Student: How can a binder grip a site where acidic and basic side chains lie beside exposed hydrophobic ones? The target is holo-[acyl-carrier-protein] synthase from Thermoprotei, and the binder is a nanobody, each numbered sequentially along its chain.

Target: MGGRLILGVGVDIESVSRLRNIRASVRERMINRILTDKEKAYCLGRVDPYPCIVARFCVKEAFVKALGIKDSWSIPFRDVEVLGRPPTLSARGKAKEILDKLGAKKIHISLSHTSDYAVAMVIIEG

Starting nanobody: QVQLQESGGGLVQAGGSLRLSCTYSGQTDLIRHLGWFRQAPGKERETVATISVSSGFAQYADAVKGRFTISRDNAKDTVYLEMNSLKPEDTAVYYCASRDPFGSSPSDINWGQGTQVTVSS

Modelled complex:
Amino acid sequence: MGGRLILGVGVDIESVSRLRNIRASVRERMINRILTDKEKAYCLGRVDPYPCIVARFCVKEAFVKALGIKDSWSIPFRDVEVLGRPPTLSARGKAKEILDKLGAKKIHISLSHTSDYAVAMVIIEG
Amino acid sequence: QVQLQESGGGLVQAGGSLRLSCTYSGQTDLIRHLGWFRQAPGKERETVATISVSSGFAQYADAVKGRFTISRDNAKDTVYLEMNSLKPEDTAVYYCASRDPFGSSPSDINWGQGTQVTVSS
Repeated sequence: MGGRLILGVGVDIESVSRLRNIRASVRERMINRILTDKEKAYCLGRVDPYPCIVARFCVKEAFVKALGIKDSWSIPFRDVEVLGRPPTLSARGKAKEILDKLGAKKIHISLSHTSDYAVAMVIIEG
Repeated sequence: QVQLQESGGGLVQAGGSLRLSCTYSGQTDLIRHLGWFRQAPGKERETVATISVSSGFAQYADAVKGRFTISRDNAKDTVYLEMNSLKPEDTAVYYCASRDPFGSSPSDINWGQGTQVTVSS
């Protein structure tokens, strides 16, 4: 085939203030469930870490939306890691298994944020 | 930490309609995703429909697309499943579920107790 197939597309937008304004102990538990250790170290090293954290949450939400309904509630967010400049998505564990089963060849992401909102888009290419 | 209670199940003839309701309580401010699942006798539980609380984005299993609609009323802390053009194969126990706030692990899913839907021919 000369072309590739789009297997899924997902988009997510989130208010940064929702993470910023919740109780600190709740926020810490959520961050630990959403981010890998490398992502956490990267975001928490920034002066204002919350746009960074929420943007990565947006990528992971967009990713599971792109997988479709059957598998979207079965993936730990920590199986998905967003690192690098420009940021790229890598998958392990259950997320990797599902991508392999779908025949995914390439995952494209884009993310952006302000101090108030983050947005991300994910395209799964087969 | 989130309690979910389903209602609206029952016996209905093929081609008929039902509306399931699910009220949720507890730490509801942090709920991000709600869903309806079903389990027929001898089968594994399967996803029927999900909805994102923030965006209203809904997804549906292929078997129910065009026939079922998931919606929610945030003021009543209630999610609905409108089921139209019901078929005998829709017979199952229907469960309401929420995901833990910002969590995505299967262990973070909160389940209701279920409501029986039986579709006769």

Tutor: It has to cover greasy surface without burying unpaired charges. All structures and outcomes here come from computation rather than experiment.

Student: Binder Pro101 touches target Met30, while Ser104 meets target Phe77 and hydrogen-bonds to Ile75's backbone. Does binding survive proline 101 to phenylalanine and serine 104 to alanine?

Tutor: Yes, predicted binding improves. Phe101 spreads over target Glu14, Arg18, Met30 and Phe57, while Ala104 nestles against Arg33, Ile34 and Phe77, bonding backbone to backbone with the last. Broader packing probably helps. This becomes the template for further substitutions.

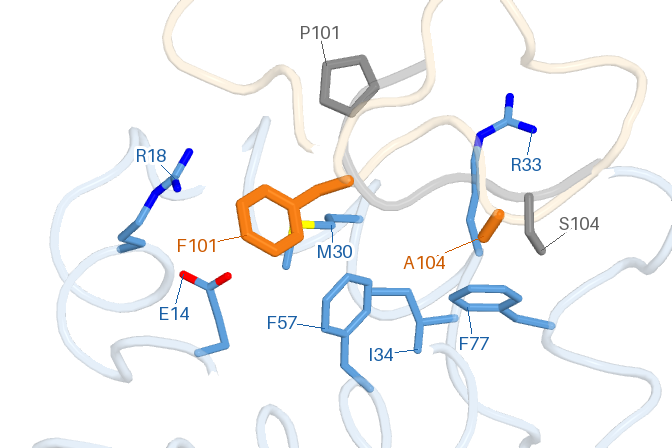
Phe101 and Ala104 near target Met30 and Phe77, with old side chains gray, new ones orange and target residues blue. Dashes in these pictures mark polar contacts in a single prediction; a bond that most other predictions lack is treated as absent in the text.

Student: Arg32 pairs with target Asp12, Glu14 and Glu61 near Arg18, His33 hydrogen-bonds to Glu61, and Gly103 has no steady partner. Could arginine 32 to lysine, histidine 33 to tyrosine and glycine 103 to alanine weaken the interaction?

Tutor: Unlikely; they are predicted to strengthen it, giving the new template. Lys32 keeps target Asp12 and Glu14, Tyr33 hydrogen-bonds to Glu61 and Lys65, and Ala103 grazes the surface. Less repulsion from target Arg18 may help, as may tyrosine's reach, but their effects cannot be separated.

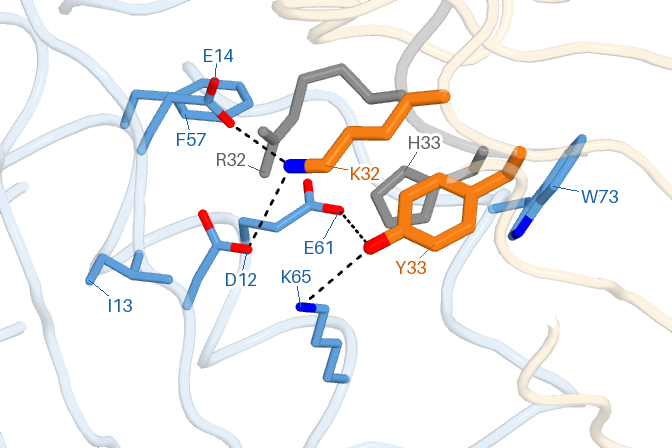
Lys32 and Tyr33 near target Asp12, Glu14, Glu61 and Lys65.

Student: Arg99 pairs with target Glu61 and touches Trp73; Pro106 lies along target Ser74 to Pro76. Should I prioritize arginine 99 to tyrosine with proline 106 to serine?

Tutor: No, predicted binding falls sharply. Tyr99 keeps target Trp73 but forfeits the salt bridge. Ser106 gains a backbone hydrogen bond yet covers less loop. Either loss could matter.

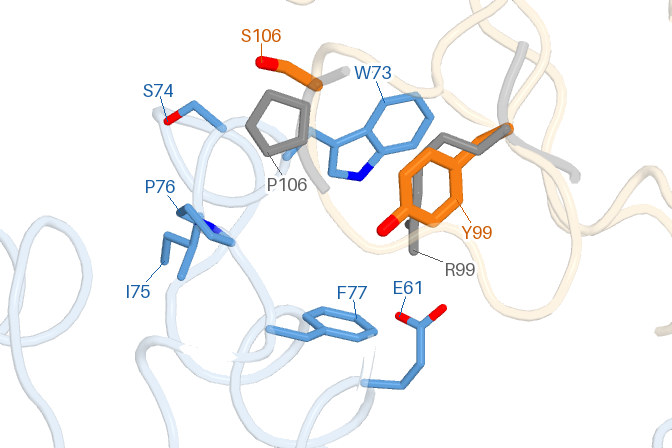
Tyr99 and Ser106 near target Glu61, Trp73 and Ser74.

Student: Tyr33 and Ile109 both touch target Trp73. Does binding survive tyrosine 33 to leucine and isoleucine 109 to phenylalanine?

Tutor: No, modelled binding weakens greatly. Both replacements still reach Trp73, but leucine cannot hydrogen-bond to target Glu61 or Lys65, a plausible cost.

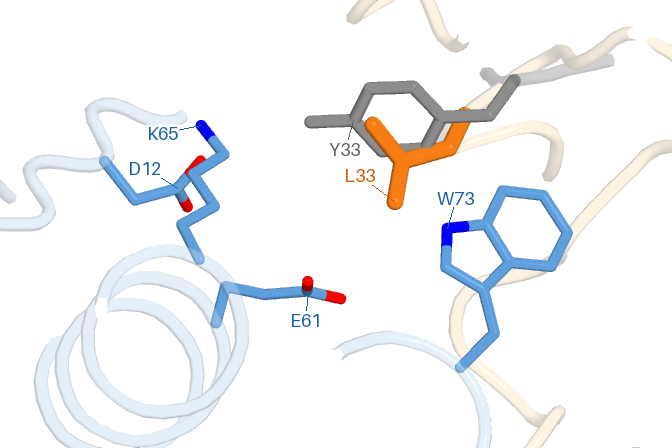
Leu33 near target Glu61, Lys65 and Trp73.

Student: Thr50 touches target Ile69 and Trp73, and Phe102 covers a target patch including Leu19, Ile22 and Ile34. Could threonine 50 to tryptophan, phenylalanine 102 to methionine and tyrosine 33 to glutamate weaken the interaction?

Tutor: Yes, a large loss is predicted. Trp50 keeps threonine's partners, but Met102 leaves the patch for target Met30, and Glu33 loses tyrosine's hydrogen bonds. Those two seem the likelier causes.

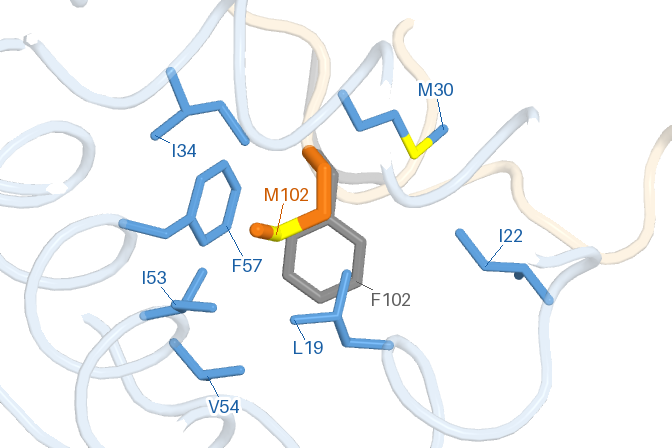
Met102 near target Leu19, Ile22, Met30 and Ile34.

Student: Ser98 grazes target Trp73, and Phe101 rests against target Glu14 and Arg18. Should I prioritize serine 98 to glycine, phenylalanine 101 to tyrosine and tyrosine 33 to phenylalanine?

Tutor: No, expected binding falls. Tyr101 adds target Phe57, while Phe33 touches Lys65 and Trp73 without hydrogen bonding. Tyr33's hydroxyl may therefore matter, though glycine could also loosen the binder's loop.

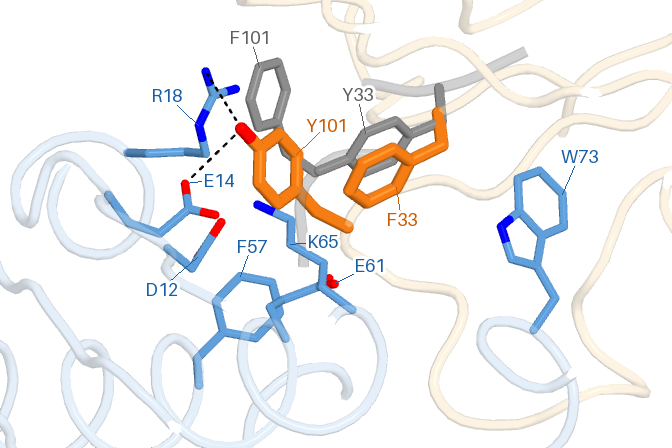
Tyr101 and Phe33 near target Glu14, Arg18, Lys65 and Trp73.

Student: Lys32 pairs with target Asp12 and Glu14, Ala104 sits against Phe77, and Ser105 brushes Ile75 and Pro76. Does binding survive lysine 32 to arginine, alanine 104 to leucine and serine 105 to proline?

Tutor: No, it is predicted to weaken greatly. Arg32 adds a salt bridge to target Glu61 and Pro105 meets Ser74 and Ile75, but Leu104 loses alanine's packing and backbone bond. Leucine may be too bulky.

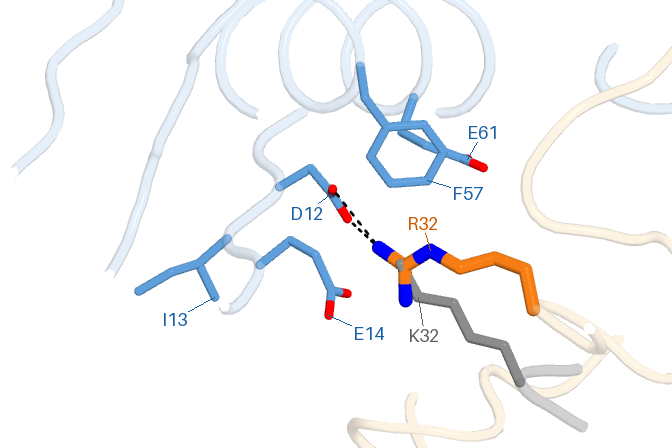
Arg32 near target Asp12, Glu14 and Glu61.

Student: Ala97 skims target Trp73, and Asp108 pairs with target Arg33. Could alanine 97 to isoleucine, aspartate 108 to tyrosine and lysine 32 to histidine weaken the interaction?

Tutor: Yes, severely, by prediction. Ile97 and Tyr108 find no steady partner, and His32 hydrogen-bonds to target Glu14 and Glu61. Losing salt bridges at binder positions 32 and 108 probably hurts.

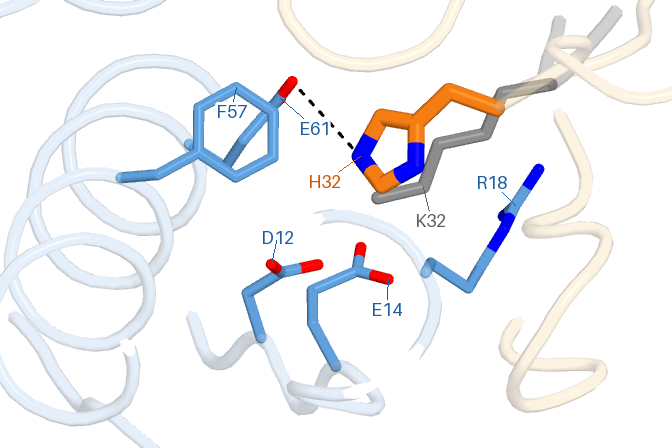
His32 near target Asp12, Glu14 and Glu61.

Student: Pro106 and Ile109 hold the target loop carrying Trp73. Should I prioritize proline 106 to tyrosine with isoleucine 109 to tryptophan?

Tutor: No, computed binding drops steeply. The nanobody shifts, Tyr106 lands on target Val64, and Trp109 has no stable contact. Binder Phe37 also loses Trp73. The larger rings probably do not fit the original arrangement.

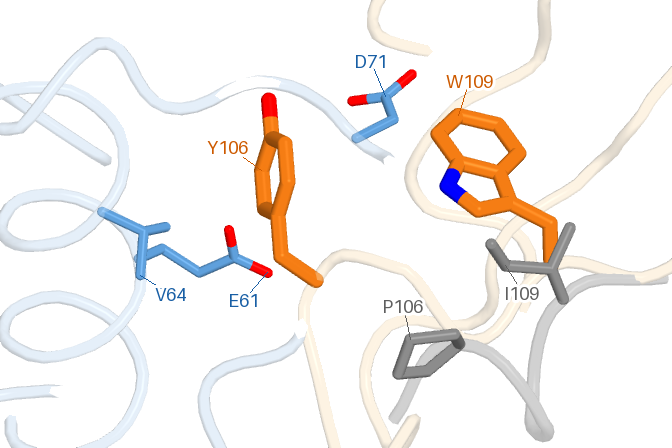
Tyr106 and Trp109 with target Glu61, Val64 and Asp71, the old binder overlaid on the new pose.

Student: Gln59 touches target Ile69. Does binding survive glutamine 59 to leucine, with tyrosine 33 to asparagine and proline 106 to tyrosine along that same target loop?

Tutor: No, predicted binding is far weaker. Leu59 only brushes target Ile69, Asn33 keeps Trp73 without tyrosine's hydrogen bonds, and Tyr106 retains just Ser74. These losses may add up.

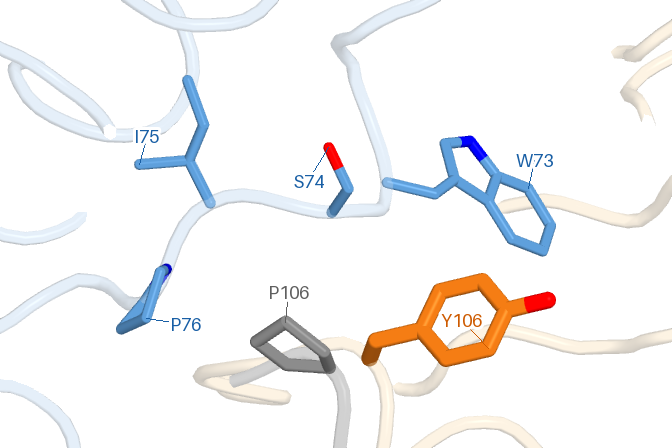
Tyr106 beside target Trp73 to Pro76.

Student: Binder Leu30, Ser54 and Phe57 lack steady target contacts. Could leucine 30 to arginine, serine 54 to glutamine and phenylalanine 57 to serine weaken the interaction?

Tutor: Unlikely; predicted binding strengthens, and this variant becomes the template. Gln54 grazes target Arg18 and the others remain unengaged, so the contacts do not explain the gain.

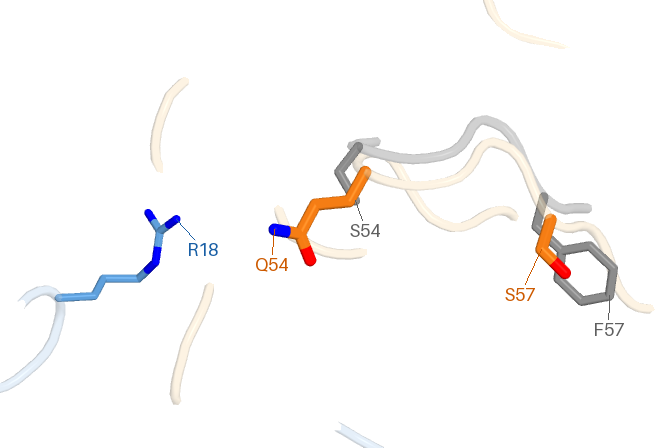
Binder Gln54 and Ser57 with target Arg18.

Student: Binder Leu34 and Ser98 skim target Trp73, while Arg99 pairs with Glu61. Should I prioritize leucine 34 to tryptophan, serine 98 to methionine and arginine 99 to isoleucine?

Tutor: No, expected binding falls sharply. No reliable pose emerges, so crowding and lost charge pairing are only guesses.

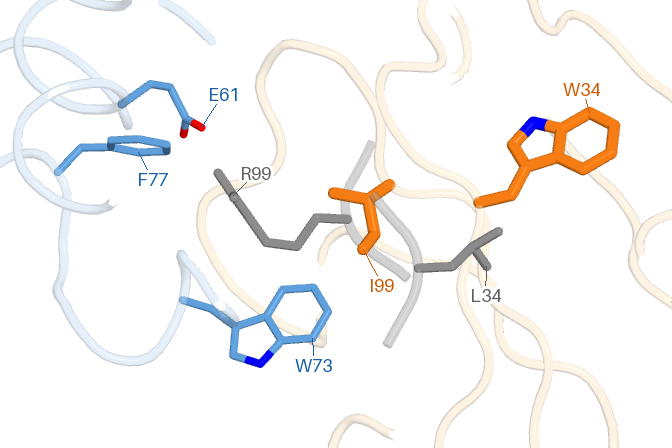
Binder Ile99 and Trp34 with target Glu61, Trp73 and Phe77.

Student: Phe102 covers the target's Leu19 patch, and Ile109 touches Trp73. Does binding survive phenylalanine 102 to valine and isoleucine 109 to leucine?

Tutor: No, modelled binding weakens greatly. Leu109 keeps target Trp73, but Val102 reaches only Met30, as methionine does. The patch seems to need the broad ring.

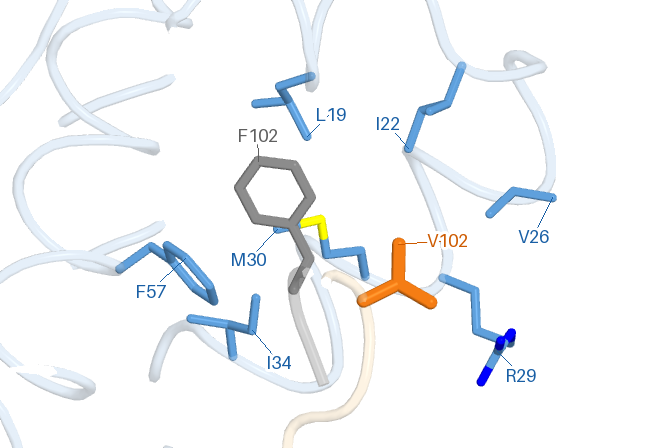
Val102 near target Leu19, Ile22 and Met30.

Student: Ser105 brushes target Ile75 and Pro76, and Asp108 pairs with Arg33. Could serine 105 to lysine and aspartate 108 to arginine weaken the interaction?

Tutor: Yes, the predicted loss is large, even though Arg108 pairs with target Glu61 and Lys105's backbone bonds to Arg33. These apparently cannot replace the original salt bridge and the packing lost by binder Phe102 and Ala104.

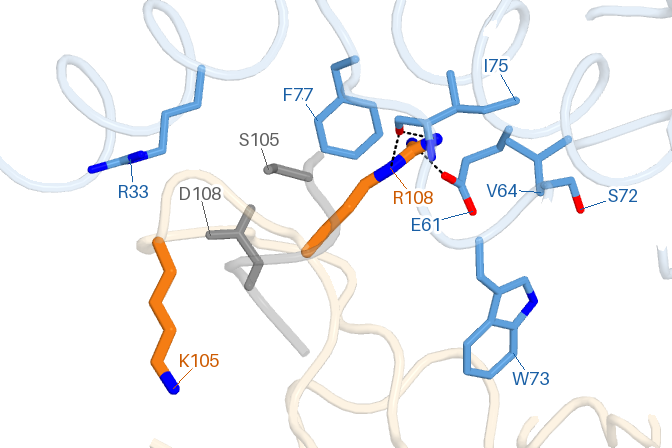
Arg108 and Lys105 near target Arg33, Glu61 and Phe77.

Student: Tyr33 hydrogen-bonds to target Lys65, Ser98 grazes Trp73, and Phe101 touches Glu14 and Arg18. Should I prioritize tyrosine 33 to proline, serine 98 to glycine and phenylalanine 101 to tyrosine?

Tutor: No, computed binding falls steeply. Tyr101 hydrogen-bonds to target Glu14, but Pro33 and Gly98 lose contact. The corresponding Phe33 variant suffers less, albeit on an earlier template, suggesting that the ring itself matters.

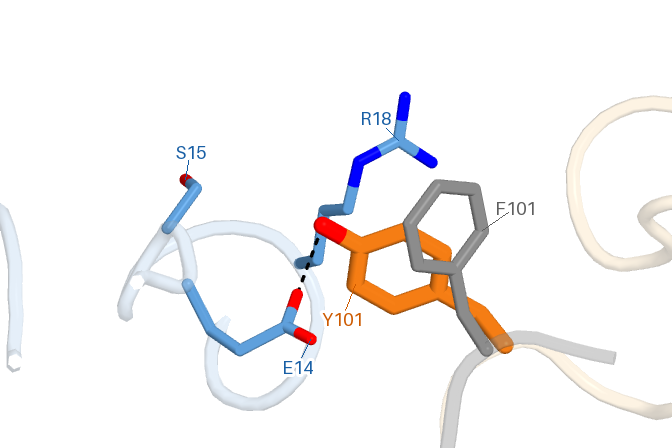
Tyr101 near target Glu14, Ser15 and Arg18.

Student: Arg99 pairs with target Glu61 and, like Ile109, touches Trp73. Does binding survive arginine 99 to tryptophan and isoleucine 109 to arginine?

Tutor: No, predicted binding is far weaker, and the pose is too uncertain to read. Removing a salt bridge and a hydrophobic contact is a possible cause.

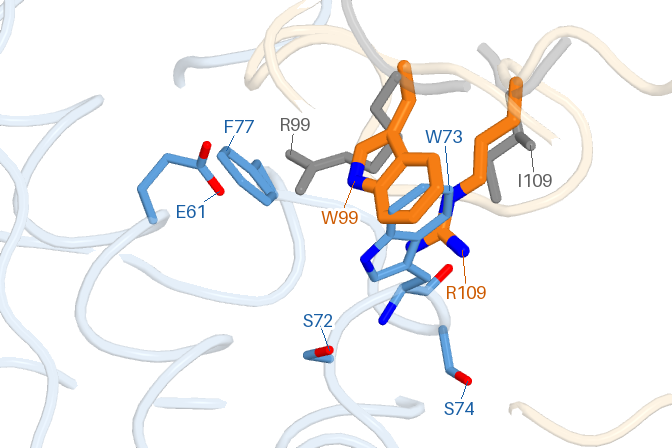
Trp99 and Arg109 overlaid on the template's pose, near target Glu61 and Trp73.

Student: Which design comes out best, and what does this target want?

Tutor: The best combines Arg30, Lys32, Tyr33, Gln54, Ser57, Phe101, Ala103 and Ala104, and is predicted to bind far better than the start.

Its sequence: QVQLQESGGGLVQAGGSLRLSCTYSGQTDRIKYLGWFRQAPGKERETVATISVQSGSAQYADAVKGRFTISRDNAKDTVYLEMNSLKPEDTAVYYCASRDFFAASPSDINWGQGTQVTVSS

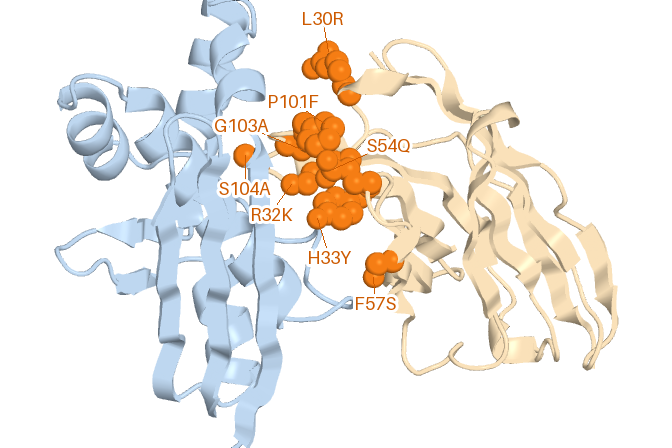
The final complex, target pale blue and binder pale orange, with side chains changed from the start as orange spheres.

Tutor: The predictions favor matched charges: lysine at binder position 32 for target Asp12, Glu14 and Glu61, arginine at 99 for Glu61, and aspartate at 108 for Arg33. They favor rings too: tyrosine at 33 for target Lys65 and Trp73, phenylalanine at 101 against Glu14 and Arg18, and phenylalanine at 102 over the hydrophobic patch.

Compact Ala104 and Pro106 suit the target stretch from Ser74 to Phe77, while binder Phe37, Thr47, Thr50, Gln59 and Ile109 gather around target Ile69 and Trp73. Variants that remove those charges, replace Tyr33 or Phe102, or add bulk at 104, 106 or 109 fare worse. Because the substitutions come in groups, each position's preference remains an inference.